Scientist: The target is RNA 2',3'-cyclic phosphodiesterase from Alphaproteobacteria: MIRAFLGIDLPHAVRGACLVQQFLLPLPRKLDPETLHLTLVFLGTCPESALKAAHDGFETLREPGFPLSLQGLGLFGKRRPHTAWAGLAPSESLRRLQAKVETIARRAGCPVDARKFAPHVSLGRFSPPGPADTARLERAVAMGAGFRTDPWEVTELTLWRSHLTGKGAQHEVLAHYPLACTPPT

The starting minibinder is: MIKKVKQEDVKDAFYDPDEKLFYIELKNSPISLYFDSLEDFLKFAKKHGVEFDQELLEELLEDAKNQ

Structure prediction before any mutation:
């Protein structure tokens, strides 16, 4: 059984923009900037046969690369925030790609969650702070509503394995899937 | 085997929506405890005599349902 997810790694410039936001936000704990990514589909804990079938399906992708940009900041944790994130500018290409890879994963037998895709890049994950620190964090997130990056071209998807350790989840690259170049004519 | 954990060792617990995991965070330790399901989380808590208040349990359940 292997825990895995498919996603998009961030280019250096975008990762740098996220690092600035991690510095400006009063996050109780920051994620390592080298680990920042966008998850498209969490495959769950899969039998190796299902993961191989998903991998074979992802290798058939012929979708063109597309522009993507980060936009806005937010928090997860309705009453007590535990995750701070950067959002994505609306993208029909991202929505279509996510739906396709989710379908591939389900058909492969991966235990994919039925929840709606909510694109985000997590910046910090932490025990919820006390009320004063929560209010400070909420104000800083609101002040960052104008956060955005220049668009970058998404050129590949990455399949990661998630290893559970006593120090947290650690990620190992299993595969890359290049997207097609801009179609000719 | 996981080491014995007592109520006083526990700092907090929360849900990670990216990894689909439940965490128990420990005081004065860099090690967190992870569980793939709410069932495994509650089973571990019961086994070690660790109690969480009802408000926290409801928050974990809501977070797991929404993410």

Colleague: All structures and binding effects here come from computer predictions, not laboratory measurements.

Scientist: Round one is E25L/D36E. The binder's Glu25 hydrogen-bonds to the target's Ser127, and its Asp36 forms a salt bridge with the target's Arg3. Is this an upgrade over the starting design, our reference?

Colleague: No, it's a predicted sideways move, so the reference stays. Leu25 only grazes Ser127, while Glu36 keeps the bridge and hydrogen-bonds to the target's Thr45. Loss and gain may cancel.

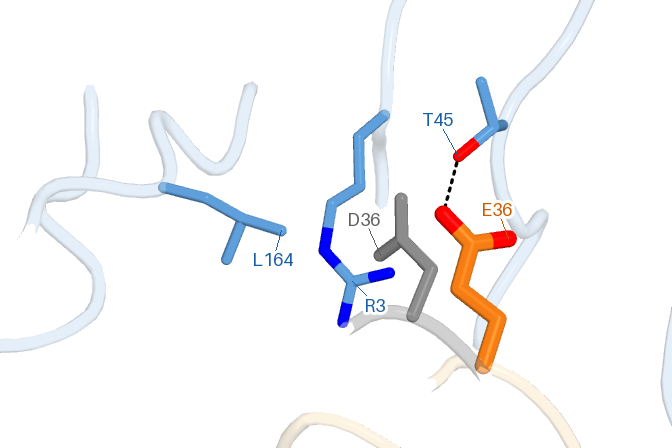
D36E beside target Arg3, Thr45 and Leu164, with the old side chain gray, the new one orange and target residues blue. Here and below, any dashes link polar atoms that lie close in one sampled model; a bond that most other predictions lack is treated as absent in the text.

Scientist: Binder Tyr23, on the second strand, brushes target Arg125. Is binding worse or better with Y23F?

Colleague: Neither; predicted binding is unchanged. Phe23 has no steady target contact, and the hydroxyl seems dispensable. We keep the reference.

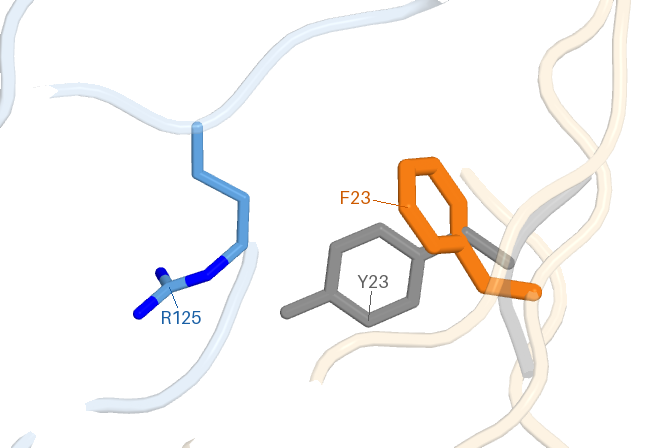
Y23F near target Arg125.

Scientist: Binder Lys11 makes no lasting contact, and the terminal Gln67 rests on target Phe76. With K11E/Q67N, would binding remain the same?

Colleague: Yes, in the model, so neither change is kept. Glu11 also stays clear, Asn67 still meets Phe76, and binder Phe14 picks up target His82 to no evident benefit.

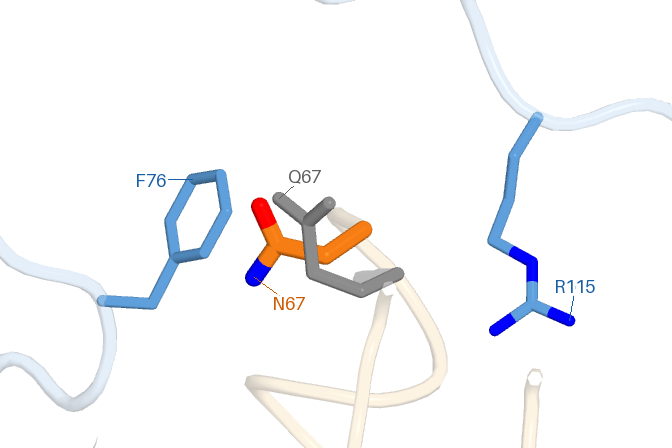
Q67N with target Phe76 and Arg115.

Scientist: I'm curious whether Q67N alone, at that Phe76 contact, holds the target more firmly.

Colleague: No, about as firmly, by prediction. The shorter amide still reaches the ring, so the two seem interchangeable. Gln67 stays.

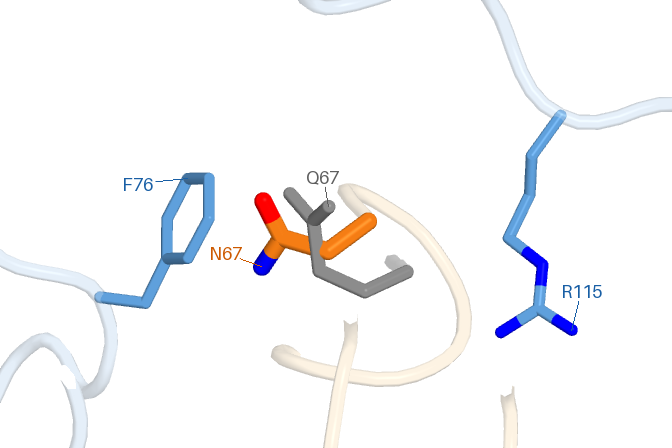
Q67N as a single change, beside target Phe76 and Arg115.

Scientist: Binder Phe14 lies against target Arg125, Phe126 and Ser127. Binder Tyr34 contacts the target's Thr165–Gly168 loop, hydrogen-bonding to Gly168's backbone. Is F14Y/Y34Q going to bind worse?

Colleague: No, it's predicted to bind better and becomes the reference. Tyr14 keeps ring packing on Arg125 and Phe126 and adds a hydrogen bond to target Arg29. Gln34 bonds to Thr165's backbone. Either new bond could be responsible.

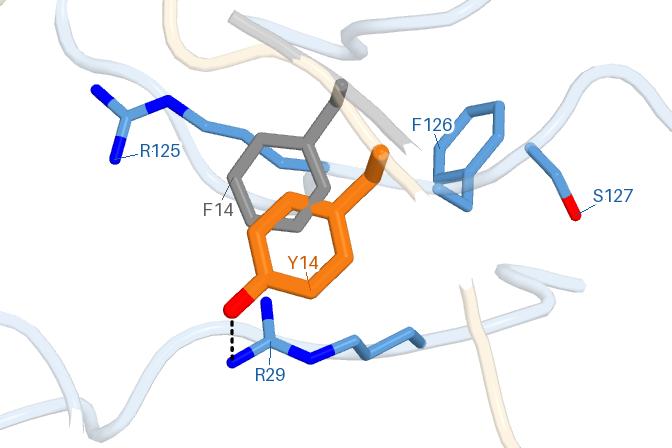
F14Y with target Arg29, Arg125, Phe126 and Ser127, the old binder overlaid on the new pose.

Scientist: In a binder loop, Glu19 pairs with target Arg3, packs on Phe42 and hydrogen-bonds to Ser162 and His171. What's E19M likely to do to binding?

Colleague: Likely diminish it, the model says, so Glu19 stays. Met19 retains a backbone bond to Arg3 and touches His171, but a greasy side chain can't replace the carboxylate's polar network, which probably explains the drop.

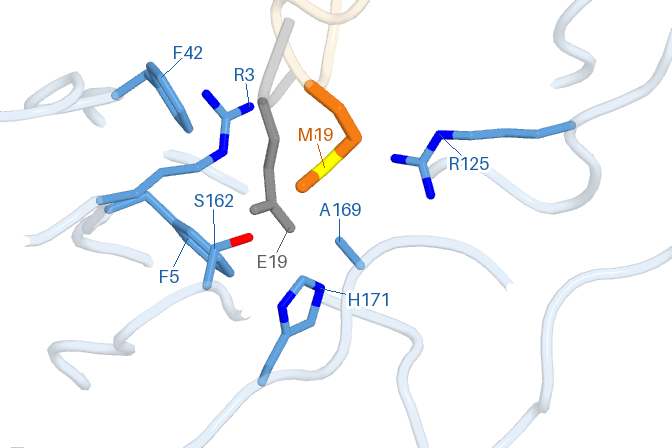
E19M among target Arg3, Phe42, Ser162 and His171.

Scientist: D12N/E19Q alters that same Glu19 and binder Asp12, which hydrogen-bonds to target Ser127. Is it an upgrade?

Colleague: No, a large predicted downgrade, and it's dropped. No reliable binding pose emerges. Neutralizing Glu19 may disturb its network, but Asn12's share is unknown.

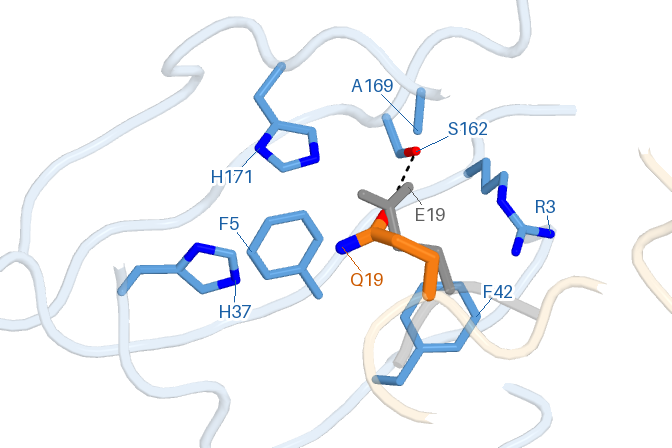
E19Q near target Arg3, Ser162 and His171.

Scientist: Binder Asp18 hydrogen-bonds to target His120 and Ser122 and pairs with Arg125. Leu56, on the binder's second helix, contacts target His82 and Pro128. Worse or better with D18E/L56V?

Colleague: Far worse in the prediction, with no trustworthy pose, so it's discarded. Glutamate may be too long for the site, or valine too short to replace leucine.

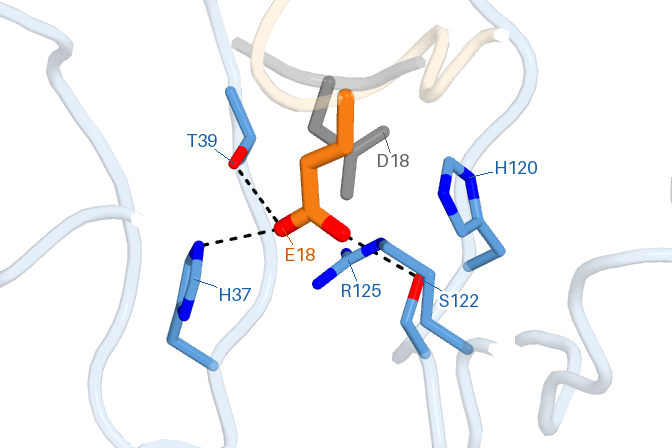
D18E near target His120, Ser122 and Arg125.

Scientist: D18S/D53N changes Asp18 again, plus binder Asp53, which pairs with target Arg80 and touches Pro128. Would binding stay the same?

Colleague: No, predicted binding falls sharply, and the reference stands. The model can't place the binder confidently. Both changes remove charges facing arginines, so either might matter.

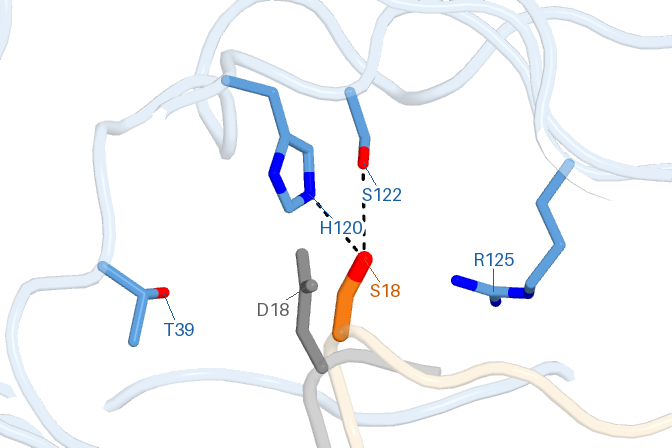
D18S near target His120, Ser122 and Arg125.

Scientist: I wonder whether D18N/L56E, at those same Asp18 and Leu56 contacts, gives a firmer grip.

Colleague: No, a much weaker one is expected, again without a dependable pose, and it's dropped. Asp18's length and charge may both count, but each replacement comes with another change.

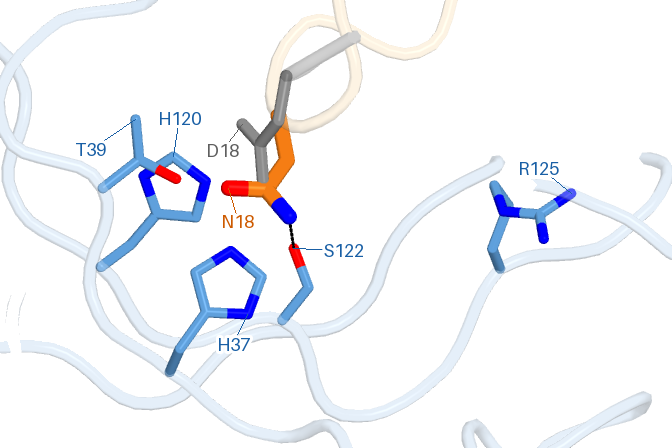
D18N near target His120, Ser122 and Arg125.

Scientist: D12G removes the first-strand side chain bonded to target Ser127. Will it bind worse?

Colleague: No, better by prediction, making it the new reference. Gly12 hardly meets Ser127, but binder Ala13 now bonds to it through its own backbone, and Glu25 bonds to Ser127's backbone. Glycine may let the strand settle closer. The gain comes despite Glu19 losing its Arg3 salt bridge.

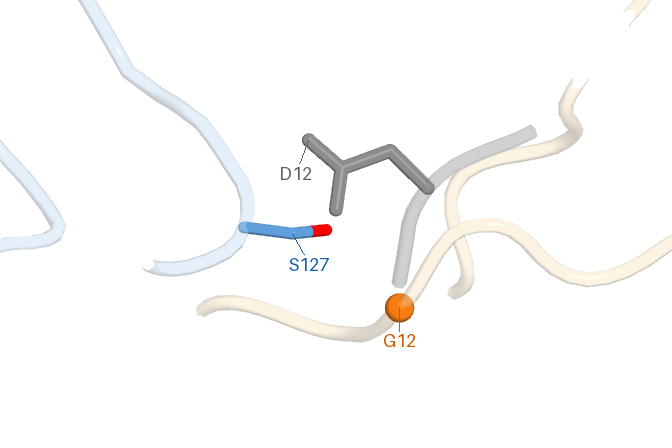
D12G beside target Ser127, the old binder overlaid on the new pose.

Scientist: Binder Glu25 now bonds to both the side chain and backbone of target Ser127. What's E25L likely to do?

Colleague: Greatly diminish predicted binding, leaving no credible pose, so Glu25 stays. Leucine was tolerated in round one alongside D36E. Perhaps the rearranged interface depends more on Glu25's hydrogen bonds, which leucine can't supply.

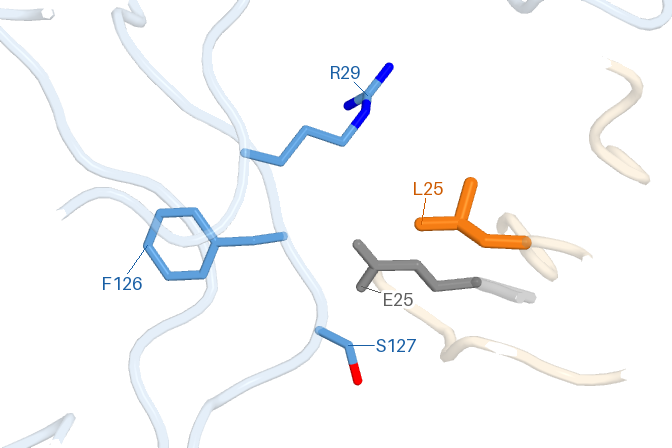
E25L near target Arg29, Phe126 and Ser127.

Scientist: Binder Gln67 now only skims target Asp113 and Arg115. Is Q67Y an upgrade?

Colleague: Yes, a predicted upgrade, and our new reference. Tyr67 packs on target Phe76 and Gly77 and hydrogen-bonds to Gly77's backbone, while its own backbone bonds to Arg115. A ring probably covers this patch better than either amide. Glu19's salt bridge also returns.

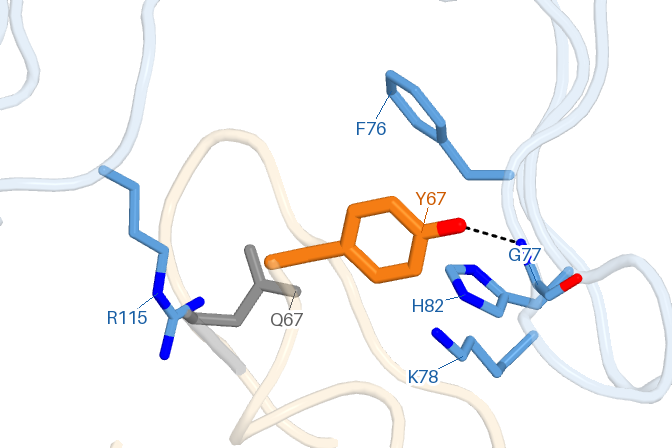
Q67Y with target Phe76, Gly77 and Arg115, the old binder overlaid on the new pose.

Scientist: In the binder's loops, Pro30 makes a backbone bond to target Arg29, and Asp36 touches target Leu164. Worse or better with P30D/D36E?

Colleague: Better, the model says, and both carry forward. Asp30 has only glancing contact with Arg29 and Lys167. The longer Glu36 keeps Leu164 and reaches Arg3 and Thr45. That reach plausibly helps, though D36E is never tested alone.

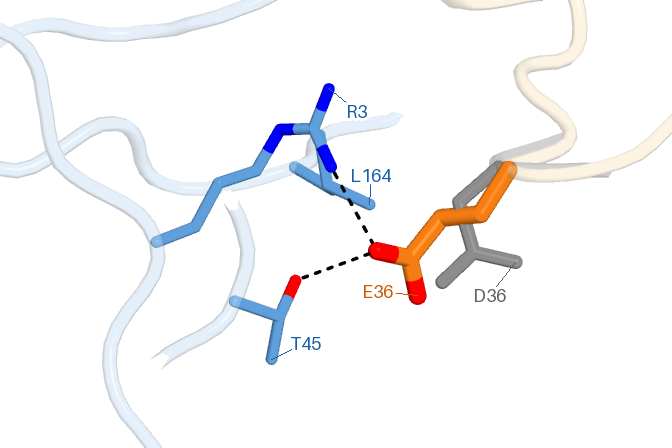
D36E with target Arg3, Thr45 and Leu164.

Scientist: Phe44, in the binder's first helix, has no steady target contact. Would binding remain the same with F44Y?

Colleague: Yes, predicted binding holds level, and Phe44 stays. Tyr44 is likewise away from the target, presumably leaving its hydroxyl nothing to bind there.

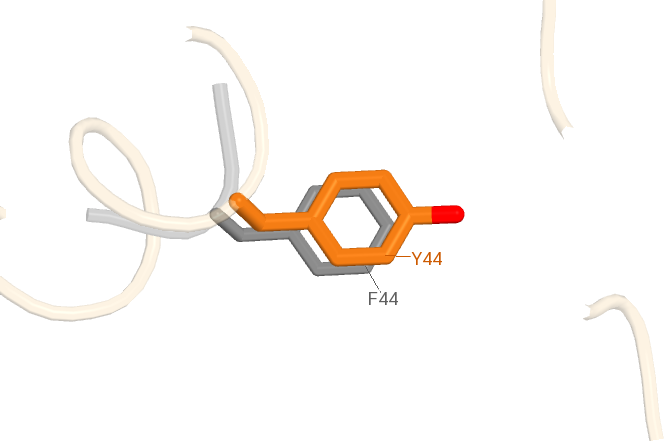
F44Y, with no target residue close enough to draw.

Scientist: Binder Ile31 grazes target Gly166 and Lys167, and Leu56 now just brushes target Arg80. Does I31E/L56D bind more firmly?

Colleague: No, far less firmly in the model, so it's set aside. Glu31 lies against Lys167 and Asp56 pairs with Arg80, but binder Tyr15 loses its backbone bond to target His82, and Glu58 its bridge to target Arg79. The new charges may unsettle the fit.

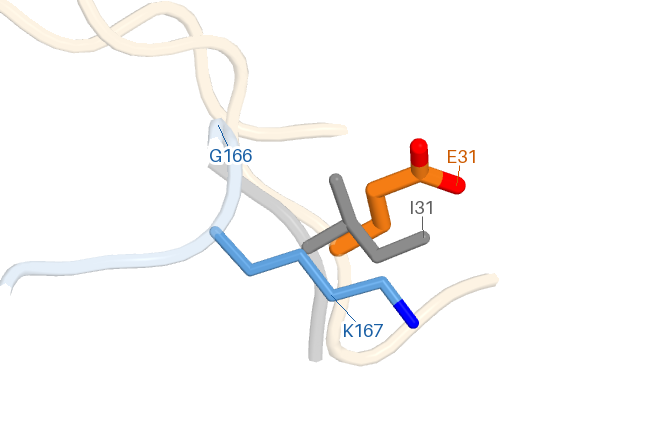
I31E beside target Gly166 and Lys167.

Scientist: E25D/L60I shortens the binder acid bonded to target Ser127 and swaps a helix leucine with no lasting target contact. Will it bind worse?

Colleague: Yes, predicted binding is worse, and the reference stands. Asp25 keeps the Ser127 bonds and pairs with target Arg29, while Ile60 stays clear. But Ala13 loses its bond to Ser127, and Tyr14 its bond to Arg29. Either change might shift the binder.

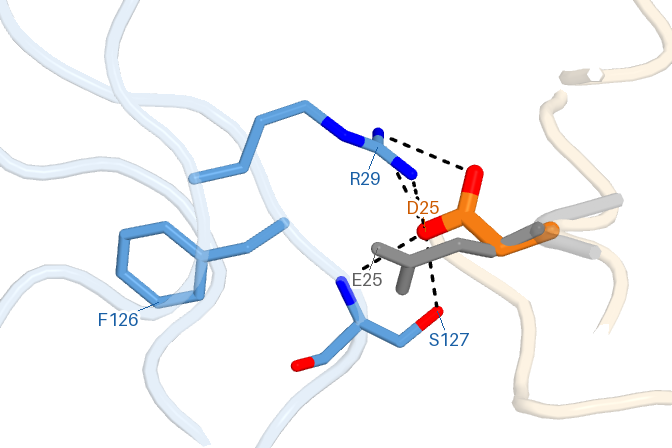
E25D with target Arg29, Phe126 and Ser127.

Scientist: What's L56D alone likely to do, given Leu56's slight contact with target Arg80?

Colleague: Likely diminish binding greatly, by prediction, so Leu56 stays. Asp56 pairs with both Arg79 and Arg80, yet Glu58 loses its Arg79 bridge and binder Pro17 leaves His82. Leucine may support the helix's position, since every variant replacing it fares badly. This change could suffice to explain the I31E/L56D result.

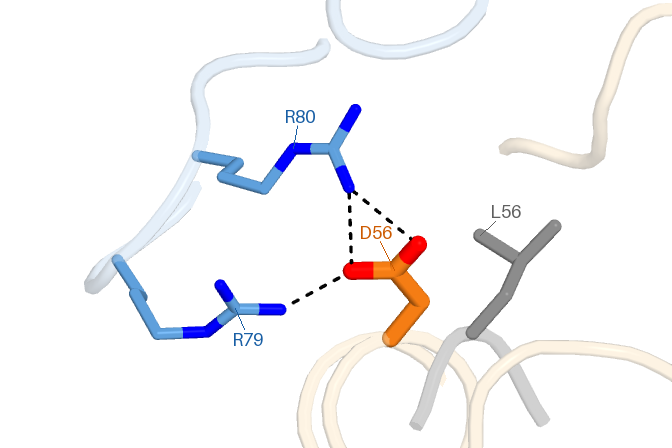
L56D beside target Arg79 and Arg80.

Scientist: Which design is best overall?

Colleague: The one with D12G/F14Y/P30D/Y34Q/D36E/Q67Y, predicted to bind far better than the start, with a confidently modelled interface: MIKKVKQEDVKGAYYDPDEKLFYIELKNSDISLQFESLEDFLKFAKKHGVEFDQELLEELLEDAKNY

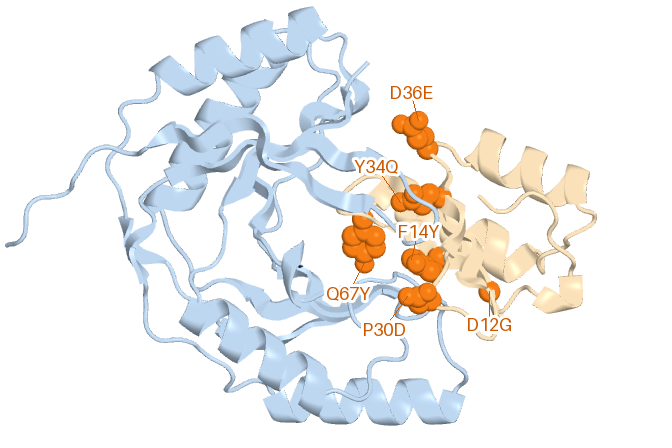
The final complex, with the target pale blue, the binder pale orange and side chains differing from the start as orange spheres.

Scientist: What does this target want from a binder?

Colleague: The predictions favor well-placed acids against an arginine-rich surface. Binder Asp16 and Asp18 meet target Arg125, with Asp18 also bonding to His120 and Ser122. Glu19 links Arg3, Ser162 and His171, Glu25 holds Ser127, and Glu36 reaches Arg3 and Thr45. Along the binder's helix, Glu58, Glu59 and Glu62 face Arg79 and Arg80.

They also favor glycine at binder position 12 and tyrosine at 67, against target Phe76 and Gly77. Tyr14 and Gln34 help as a pair, as do Asp30 and Glu36.

They argue against hydrophobic replacements for Glu19 or, in this design, Glu25, and they suggest leaving Asp18 alone. Avoid an acid in place of Leu56, where new salt bridges accompany much weaker predicted binding.